# Nanobody design notes: a ROK family protein from *Gemmiger formicilis*

The residue to notice first on this target is a phenylalanine carried on a loop, a large aromatic side chain with a glycine before it and a leucine after it. The target is a ROK family protein from *Gemmiger formicilis*, and the sequence below may be one domain of it. The binder is a nanobody of 125 residues. Every structure and every binding result on this page was computed; none was measured in a laboratory.

Target sequence: MPEQKIQFINDAAAFALGEMTFGQATQAGRALFVAVGTGCGSAFGVNGFLAEEGTPGVPPNGYFYNAPFRDSCVDDYISRRGLEKLSGEMLGVPLDGRALAERIAAGDERAKACFRCFGEQLCDALQPQIEAFCPDTLCMGGQIMASAALFLHPLEKLCTNKKITLYITQDTSLRTMQGLTRAASR

Starting binder sequence: QVQLQESGGGLVQAGGSLRLSCAASGRIDDFIKMGWFRKAPGKEREFVAAIIIILDSPYYADSVKGRFAFSRDNAKNTVYLQMNSLKPEDTAVYYCVAQRIVTDSRGLLHVVTYWGQGTQVTVSS

Modelled complex:
Amino acid sequence: MPEQKIQFINDAAAFALGEMTFGQATQAGRALFVAVGTGCGSAFGVNGFLAEEGTPGVPPNGYFYNAPFRDSCVDDYISRRGLEKLSGEMLGVPLDGRALAERIAAGDERAKACFRCFGEQLCDALQPQIEAFCPDTLCMGGQIMASAALFLHPLEKLCTNKKITLYITQDTSLRTMQGLTRAASR
Amino acid sequence: QVQLQESGGGLVQAGGSLRLSCAASGRIDDFIKMGWFRKAPGKEREFVAAIIIILDSPYYADSVKGRFAFSRDNAKNTVYLQMNSLKPEDTAVYYCVAQRIVTDSRGLLHVVTYWGQGTQVTVSS
């Protein structure tokens, strides 16, 4: 019998739909979407469709923000609060990505080291998911990606080594709205 | 609430052609994507082709590129899959799929994916 499947659209799923409809993932076979903001939002796509429950290599709920990482979970490290905690430890003052980038532009080598450490943590947190899902495409979003050149090199290297096409979405809010607007327009 | 009805399957000699149709009970422009999957005995269901509706942009699995062509007729609420240069490996039940976004009574958004009943394509040597 014909079936229908219903999937709730949270912010990460909206980002994924926007990328698969209007953005960089329209032709992707297996795509992983990660938006770093107040948390580490994630979504999975297969051949332009949000992954169905039970898809091999996809976590049971279709996201991994709460997956174990170090002494806590991914969300506690790969997030605004994770970056602020890291800068608090390394620089003595919690800073968000914009503040870190401003310090780097002013020549602060410790801020540069902090952002690079965050990039290493990001790569480490994503590696198990990449190995399990085997994406051909990874789309990164979130406002912090405006500073991607300062921290994303470890993940870029991982993607090159695994033949993953890496895209960075410069305006994640626009892409998310594009995904949501398609539904509202009808 | 959306129904998809496939037709056009059948038996054909290798090298031949078939045209599959999928008639939707709703307007094509209300979907974000439509496409085709196939299931052969002993194999997992596999992607064949889809179209991103708003971009009018079809895309294909590598195994069918250059041989299959996706098209649509909005007036009839129907999409087509023209299958040329058919091979025995193309033998499968072909399923139409459509995806749209709906709003529930609370204003929350959901993606609904609809599947047709399938149509058998058999390619003999």

That phenylalanine is Phe49. Around it the site combined a strand (Glu3 to Phe8), helical residues including Leu17, Met20, Thr21 and Phe22, and a second helical patch with Leu180, Arg182 and Ala183. Most of it was greasy, with charge at Glu52 and Arg182. Numbering runs straight along each chain, not by an antibody scheme. The model found no dependable placement for the starting binder. Each round was compared with the parent, the best design so far.

## 1. Phe31Leu + Tyr114Arg

This round changed binder residues 31 in CDR1 and 114 in CDR3. The variant's predicted binding to the target underperformed the parent, so the parent stayed. Neither the old nor the new side chains had a reliable placement, so there were no contacts to explain the result, and the two changes could not be separated.

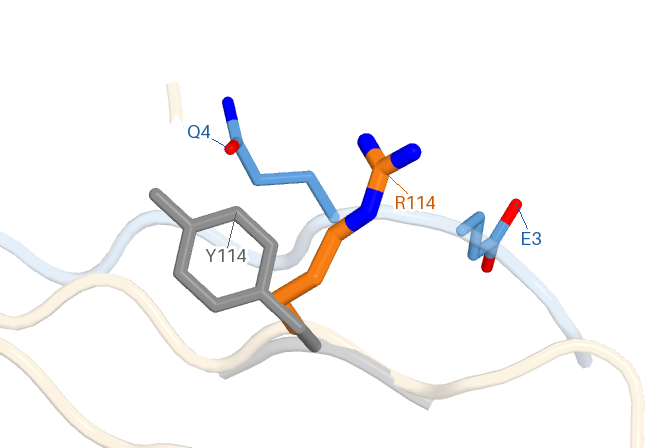
Close-up of Tyr114Arg near target residues Glu3 and Gln4, with the old side chain in gray, the new one in orange and the target's residues in blue. The close-ups each come from a single predicted structure, whose polar contacts are dashed; some don't hold up in repeat predictions, and the text doesn't count them.

## 2. Lys33Arg

This round changed binder residue 33, in CDR1. Introducing Lys33Arg was predicted to increase affinity for the target by a large margin, and the variant became the new parent. Lys33 had no reliable placement. Arg33 had one: its side chain hydrogen-bonded to the backbone of the target's Met20 and Gly48 and lay against Gly48 and Phe49. A likely reason is that arginine keeps lysine's positive charge but has more groups able to hydrogen-bond.

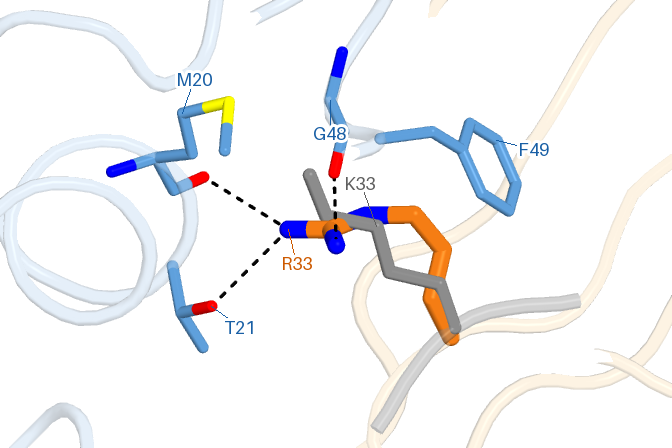
Close-up of Lys33Arg with target residues Met20, Thr21, Gly48 and Phe49.

## 3. Ile32Ala

This round changed binder residue 32, in CDR1. Predicted affinity was sharply diminished versus the parent, which stayed. Ile32 had only grazed the target's Thr181, and with Ala32 the model lost its reliable placement. Alanine offers much less greasy surface, which may have mattered, but so light a contact does not account for so large a drop.

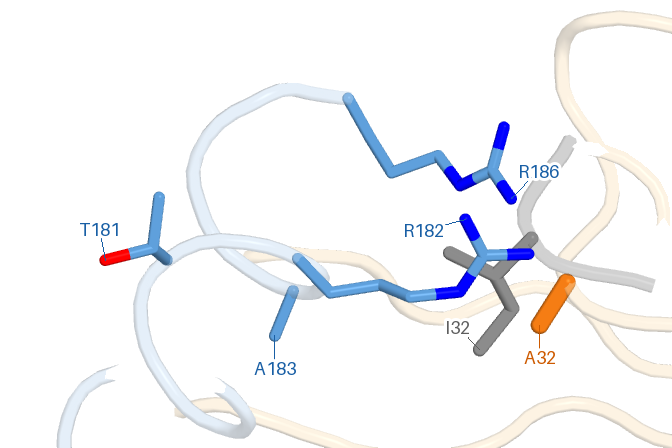
Close-up of Ile32Ala with target residues Thr181, Arg182, Ala183 and Arg186.

## 4. Asp29Thr + Val97Tyr

This round changed binder residues 29 in CDR1 and 97 in CDR3. The binder with both changes was predicted to underperform the parent by a wide margin, and the parent stayed. Asp29 had made slight contact with the target's Ala183, while Val97 had rested against Phe49. Neither replacement had a reliable placement. Tyrosine is much bulkier than valine and may not have fitted, but the pair leaves the blame unassigned.

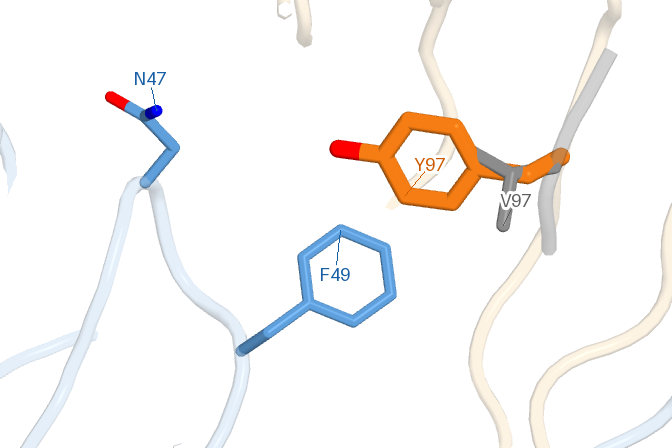
Close-up of Val97Tyr with target residues Asn47 and Phe49.

## 5. Phe31Val

This round changed binder residue 31, in CDR1. Per the model, Phe31Val probably lowers affinity for the target substantially, and the parent stayed. Phe31 had only brushed the target's Ala183, and Val31 had no dependable placement at all. Valine lacks the aromatic ring and much of the size, a plausible cost, although the faint original contact does not explain its scale.

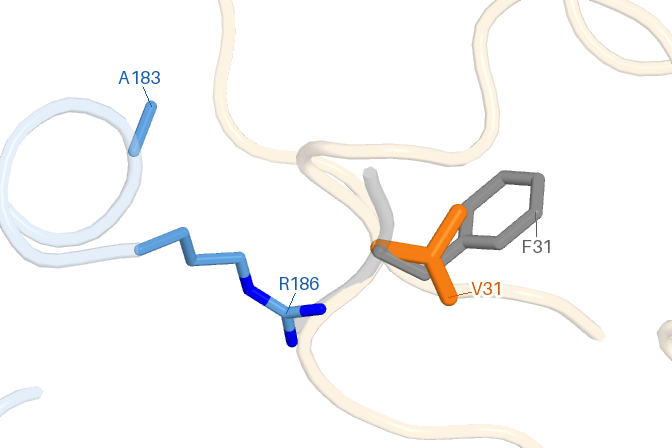
Close-up of Phe31Val with target residues Ala183 and Arg186.

## 6. Ile101Thr

This round changed binder residue 101, in CDR3. The predicted effect on target engagement was a reduction relative to the parent, which stayed. Ile101 had sat firmly against the target's Ile9 and Arg182. Thr101 kept only light contact with those two and with Gly179. Threonine is smaller and more polar, so it probably suited greasy Ile9 less well.

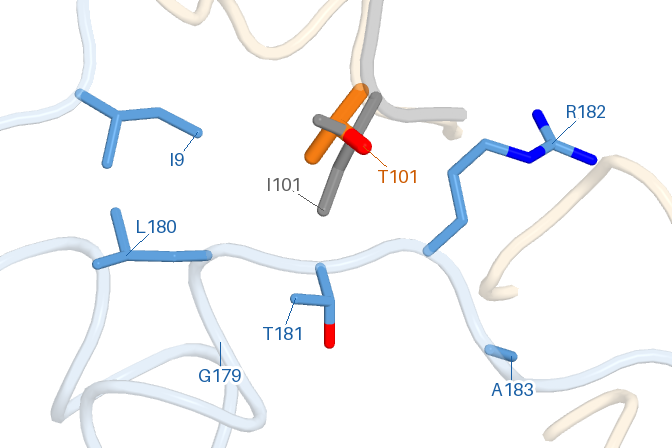
Close-up of Ile101Thr with target residues Ile9, Gly179, Leu180, Thr181, Arg182 and Ala183.

## 7. Tyr59Asp

This round changed binder residue 59, in CDR2. The variant's predicted binding to the target fell far below the parent's, and the parent stayed. Tyr59 had lain against the target's Gln27 and Asn47, and its side chain had hydrogen-bonded to the backbone of Asn47. Asp59 had no reliable placement. The likely cost was the loss of the large aromatic ring.

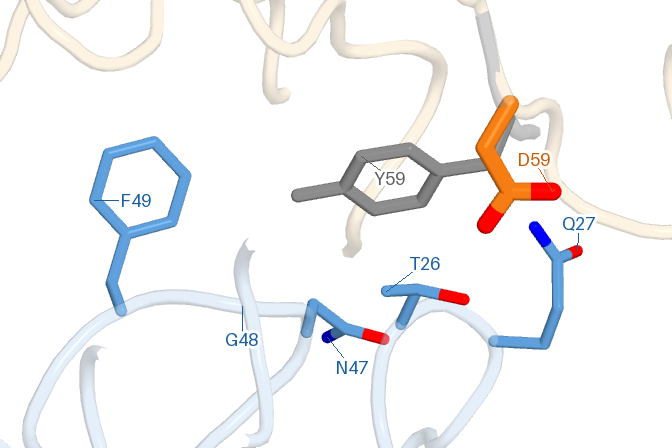
Close-up of Tyr59Asp with target residues Thr26, Gln27, Asn47, Gly48 and Phe49.

## 8. Leu55Phe + Leu108Phe

This round changed binder residues 55 in CDR2 and 108 in CDR3. Introducing the pair was predicted to decrease affinity for the target, and the parent stayed. Leu55 had just reached the target's Thr21, whereas Phe55 settled against both Thr21 and Phe22. Residue 108 touched Phe8 before and after. The contacts do not explain the loss: more contact at position 55 came with a worse result.

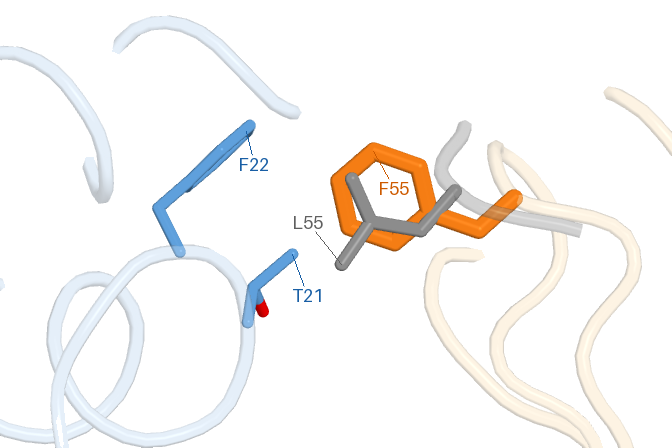
Close-up of Leu55Phe with target residues Thr21 and Phe22.

## 9. Tyr59Pro + Val111Ser

This round changed binder residues 59 in CDR2 and 111 in CDR3. Predicted affinity was greatly diminished versus the parent, which stayed. Tyr59 had made the Gln27 and Asn47 contacts described in round 7. Val111 had paired backbone to backbone with the target's Gln7 and rested against Ile9 and Leu50. Neither new residue had a reliable placement. Proline, like aspartate, lacks tyrosine's ring, but the share due to Val111Ser is unknown.

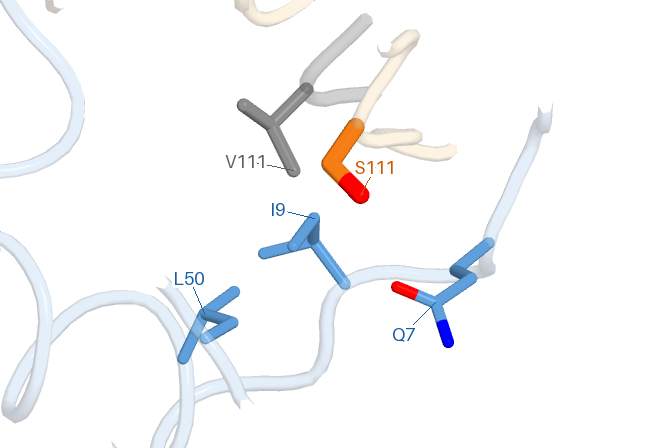
Close-up of Val111Ser with target residues Gln7, Ile9 and Leu50.

## 10. Arg33Lys + Ile101Thr

This round changed binder residues 33 in CDR1 and 101 in CDR3. The binder with both changes was predicted to underperform the parent heavily, and the parent stayed. The Arg33 contacts with Met20, Gly48 and Phe49 disappeared along with those of Ile101, as the model lost its placement. Ile101Thr alone had kept some contact in round 6, so restoring lysine probably added to the damage.

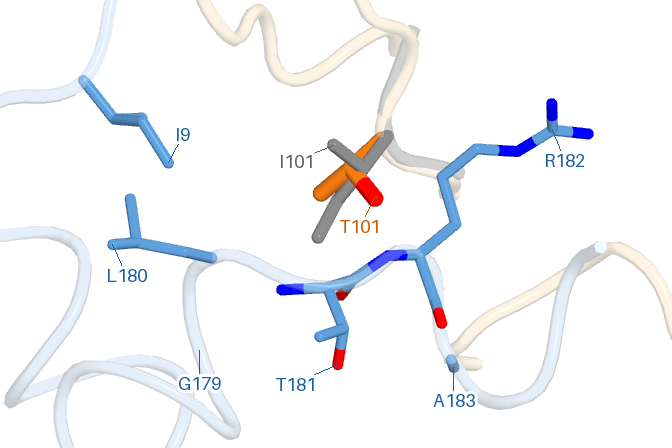
Close-up of Ile101Thr with target residues Ile9, Gly179, Leu180, Thr181, Arg182 and Ala183.

## 11. His110Phe

This round changed binder residue 110, in CDR3. Per the model, His110Phe probably boosts affinity for the target, and the variant became the new parent. Both side chains lay against the target's Ile6, Gln7 and Phe8, and neighboring Val111 gained contact with Leu17. Phenylalanine is more greasy than histidine, which probably suited Ile6 and Phe8.

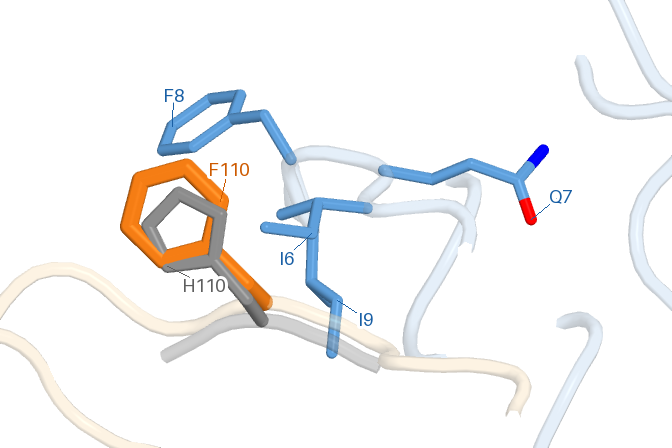
Close-up of His110Phe with target residues Ile6, Gln7, Phe8 and Ile9.

## 12. Ile54Val

This round changed binder residue 54, in CDR2. The predicted effect on target engagement was nil, with the variant comparable to the parent, which stayed. Both side chains rested against the target's Phe22, though Val111 lost its contact with Leu17. Valine is only slightly smaller than isoleucine and just as nonpolar, which probably explains the tie.

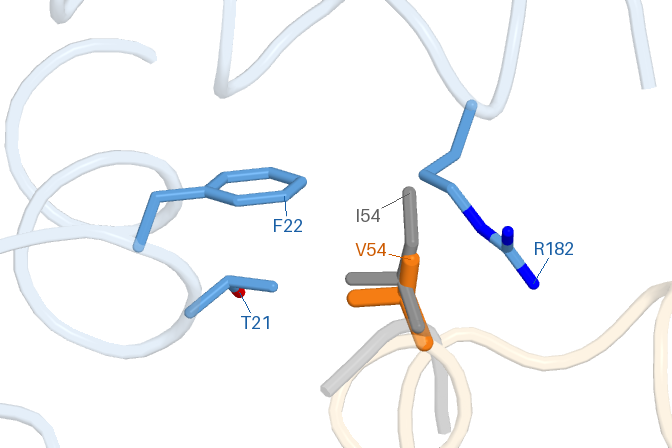
Close-up of Ile54Val with target residues Thr21, Phe22 and Arg182.

## 13. Leu109Tyr

This round changed binder residue 109, in CDR3. The variant's predicted binding to the target outperformed the parent's, and it became the new parent. Residue 109 kept its backbone pairing with the target's Ile9 and its contacts with Ile9 and Leu180. Val111 exchanged Leu17 for Gln7. Tyrosine's larger aromatic surface may have helped, but the contacts themselves barely changed.

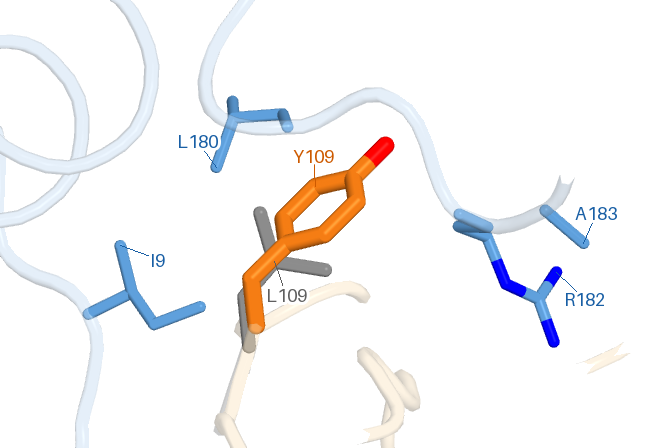
Close-up of Leu109Tyr with target residues Ile9, Leu180, Arg182 and Ala183.

## 14. Ile32Pro

This round changed binder residue 32, in CDR1. Introducing Ile32Pro was predicted to decrease affinity for the target severely, and the parent stayed. In this parent Ile32 lay against the target's Arg182; Pro32 merely skimmed Thr21. Proline's rigid ring probably could not replace isoleucine's flexible, greasy side chain.

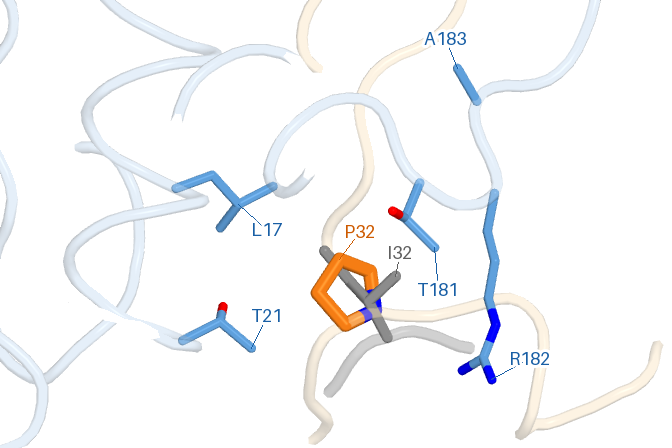
Close-up of Ile32Pro with target residues Leu17, Thr21, Thr181, Arg182 and Ala183.

## 15. Ile32Asn + Tyr109Leu

This round changed binder residues 32 in CDR1 and 109 in CDR3. Predicted affinity was diminished versus the parent, which stayed. Asn32 made only glancing contact with the target's Gly179 and Arg182. Leu109 kept the Ile9 and Leu180 contacts and added Ala183. Elsewhere, Ala50 reached Phe49, the Gln99 side chain hydrogen-bonded to the backbone of Leu50, and Val111 exchanged Gln7 for Leu50. Those gains did not rescue the pair; polar asparagine may have been a poor substitute for isoleucine.

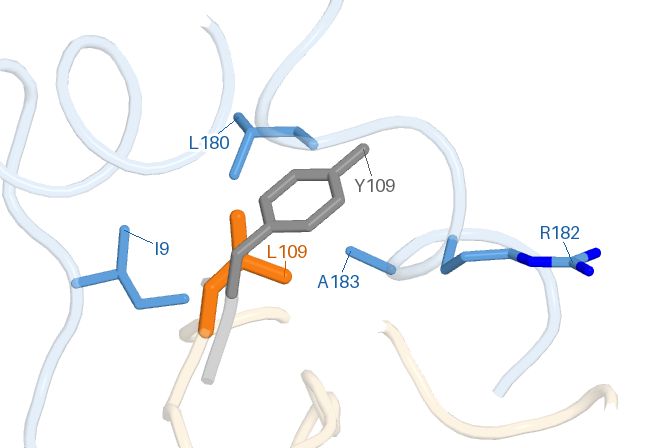
Close-up of Tyr109Leu with target residues Ile9, Leu180, Arg182 and Ala183.

## 16. Arg27Asn + Ile52Asn

This round changed binder residues 27 in CDR1 and 52 in CDR2. The binder with both changes was predicted to outbind the parent, and it became the new parent. Residue 27 had no steady target contact before or after. Ile52 had rested against the target's Thr21 and Thr26; the Asn52 side chain instead hydrogen-bonded to the backbone of Thr21. Ile54 also gained contact with Thr21 and Arg182. Asparagine's polarity probably helped at position 52, but a contribution from Arg27Asn cannot be excluded.

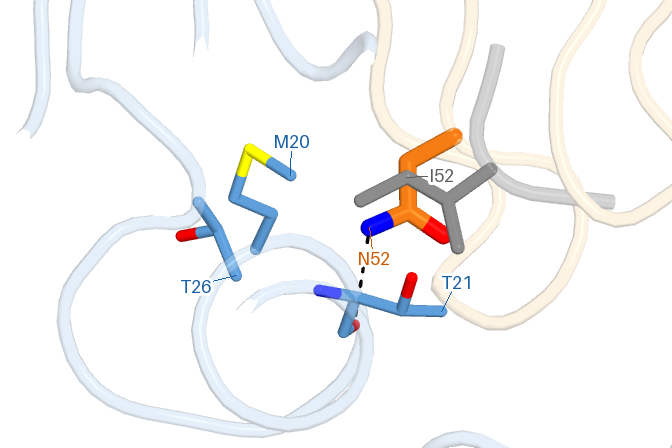
Close-up of Ile52Asn with target residues Met20, Thr21 and Thr26.

## The best design

The best design overall was the round 16 variant, carrying Arg27Asn, Lys33Arg, Ile52Asn, Leu109Tyr and His110Phe. It was predicted to bind far better than the start, with a confident modelled interface.

Final binder sequence: QVQLQESGGGLVQAGGSLRLSCAASGNIDDFIRMGWFRKAPGKEREFVAAINIILDSPYYADSVKGRFAFSRDNAKNTVYLQMNSLKPEDTAVYYCVAQRIVTDSRGLYFVVTYWGQGTQVTVSS

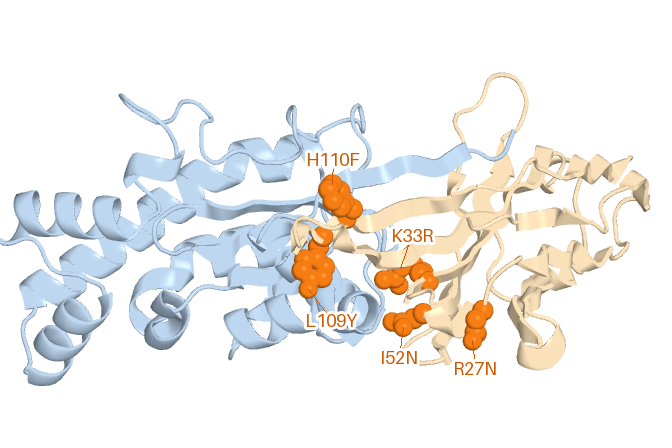
The whole final complex, with the target in pale blue, the binder in pale orange and the side chains that differ from the start as orange spheres.

## What this target wants from a binder

The predictions favored a greasy CDR3 laid along the target's strand. Residues 109, 111, 113 and 115 paired backbone to backbone with Ile9, Gln7, Lys5 and Glu3. Phenylalanine suited position 110, against Ile6 and Phe8. Tyrosine was preferred to leucine at 109, and isoleucine to threonine at 101.

Position 33 called for arginine, which in the final model hydrogen-bonded to Thr21 and to the backbone of Gly48 while lying against Phe49; lysine did poorly there. Position 59 called for tyrosine, to hold Asn47. Position 54 accepted isoleucine or valine. Asparagine at 52 looked promising, though it was tested only alongside Arg27Asn. Arg45, never varied, formed a modelled salt bridge with Glu52.

In CDR1, the predictions favored keeping Phe31 and Ile32. Valine at 31, and alanine or proline at 32, cost a great deal. Leucine at 31 and asparagine at 32 also appeared in losing pairs.

Other warnings are weaker, because those changes were tested only in pairs: tyrosine at 97, serine at 111, arginine at 114, and phenylalanine at 55 and 108. The last pair is also a reminder that an added contact does not guarantee a better predicted binder.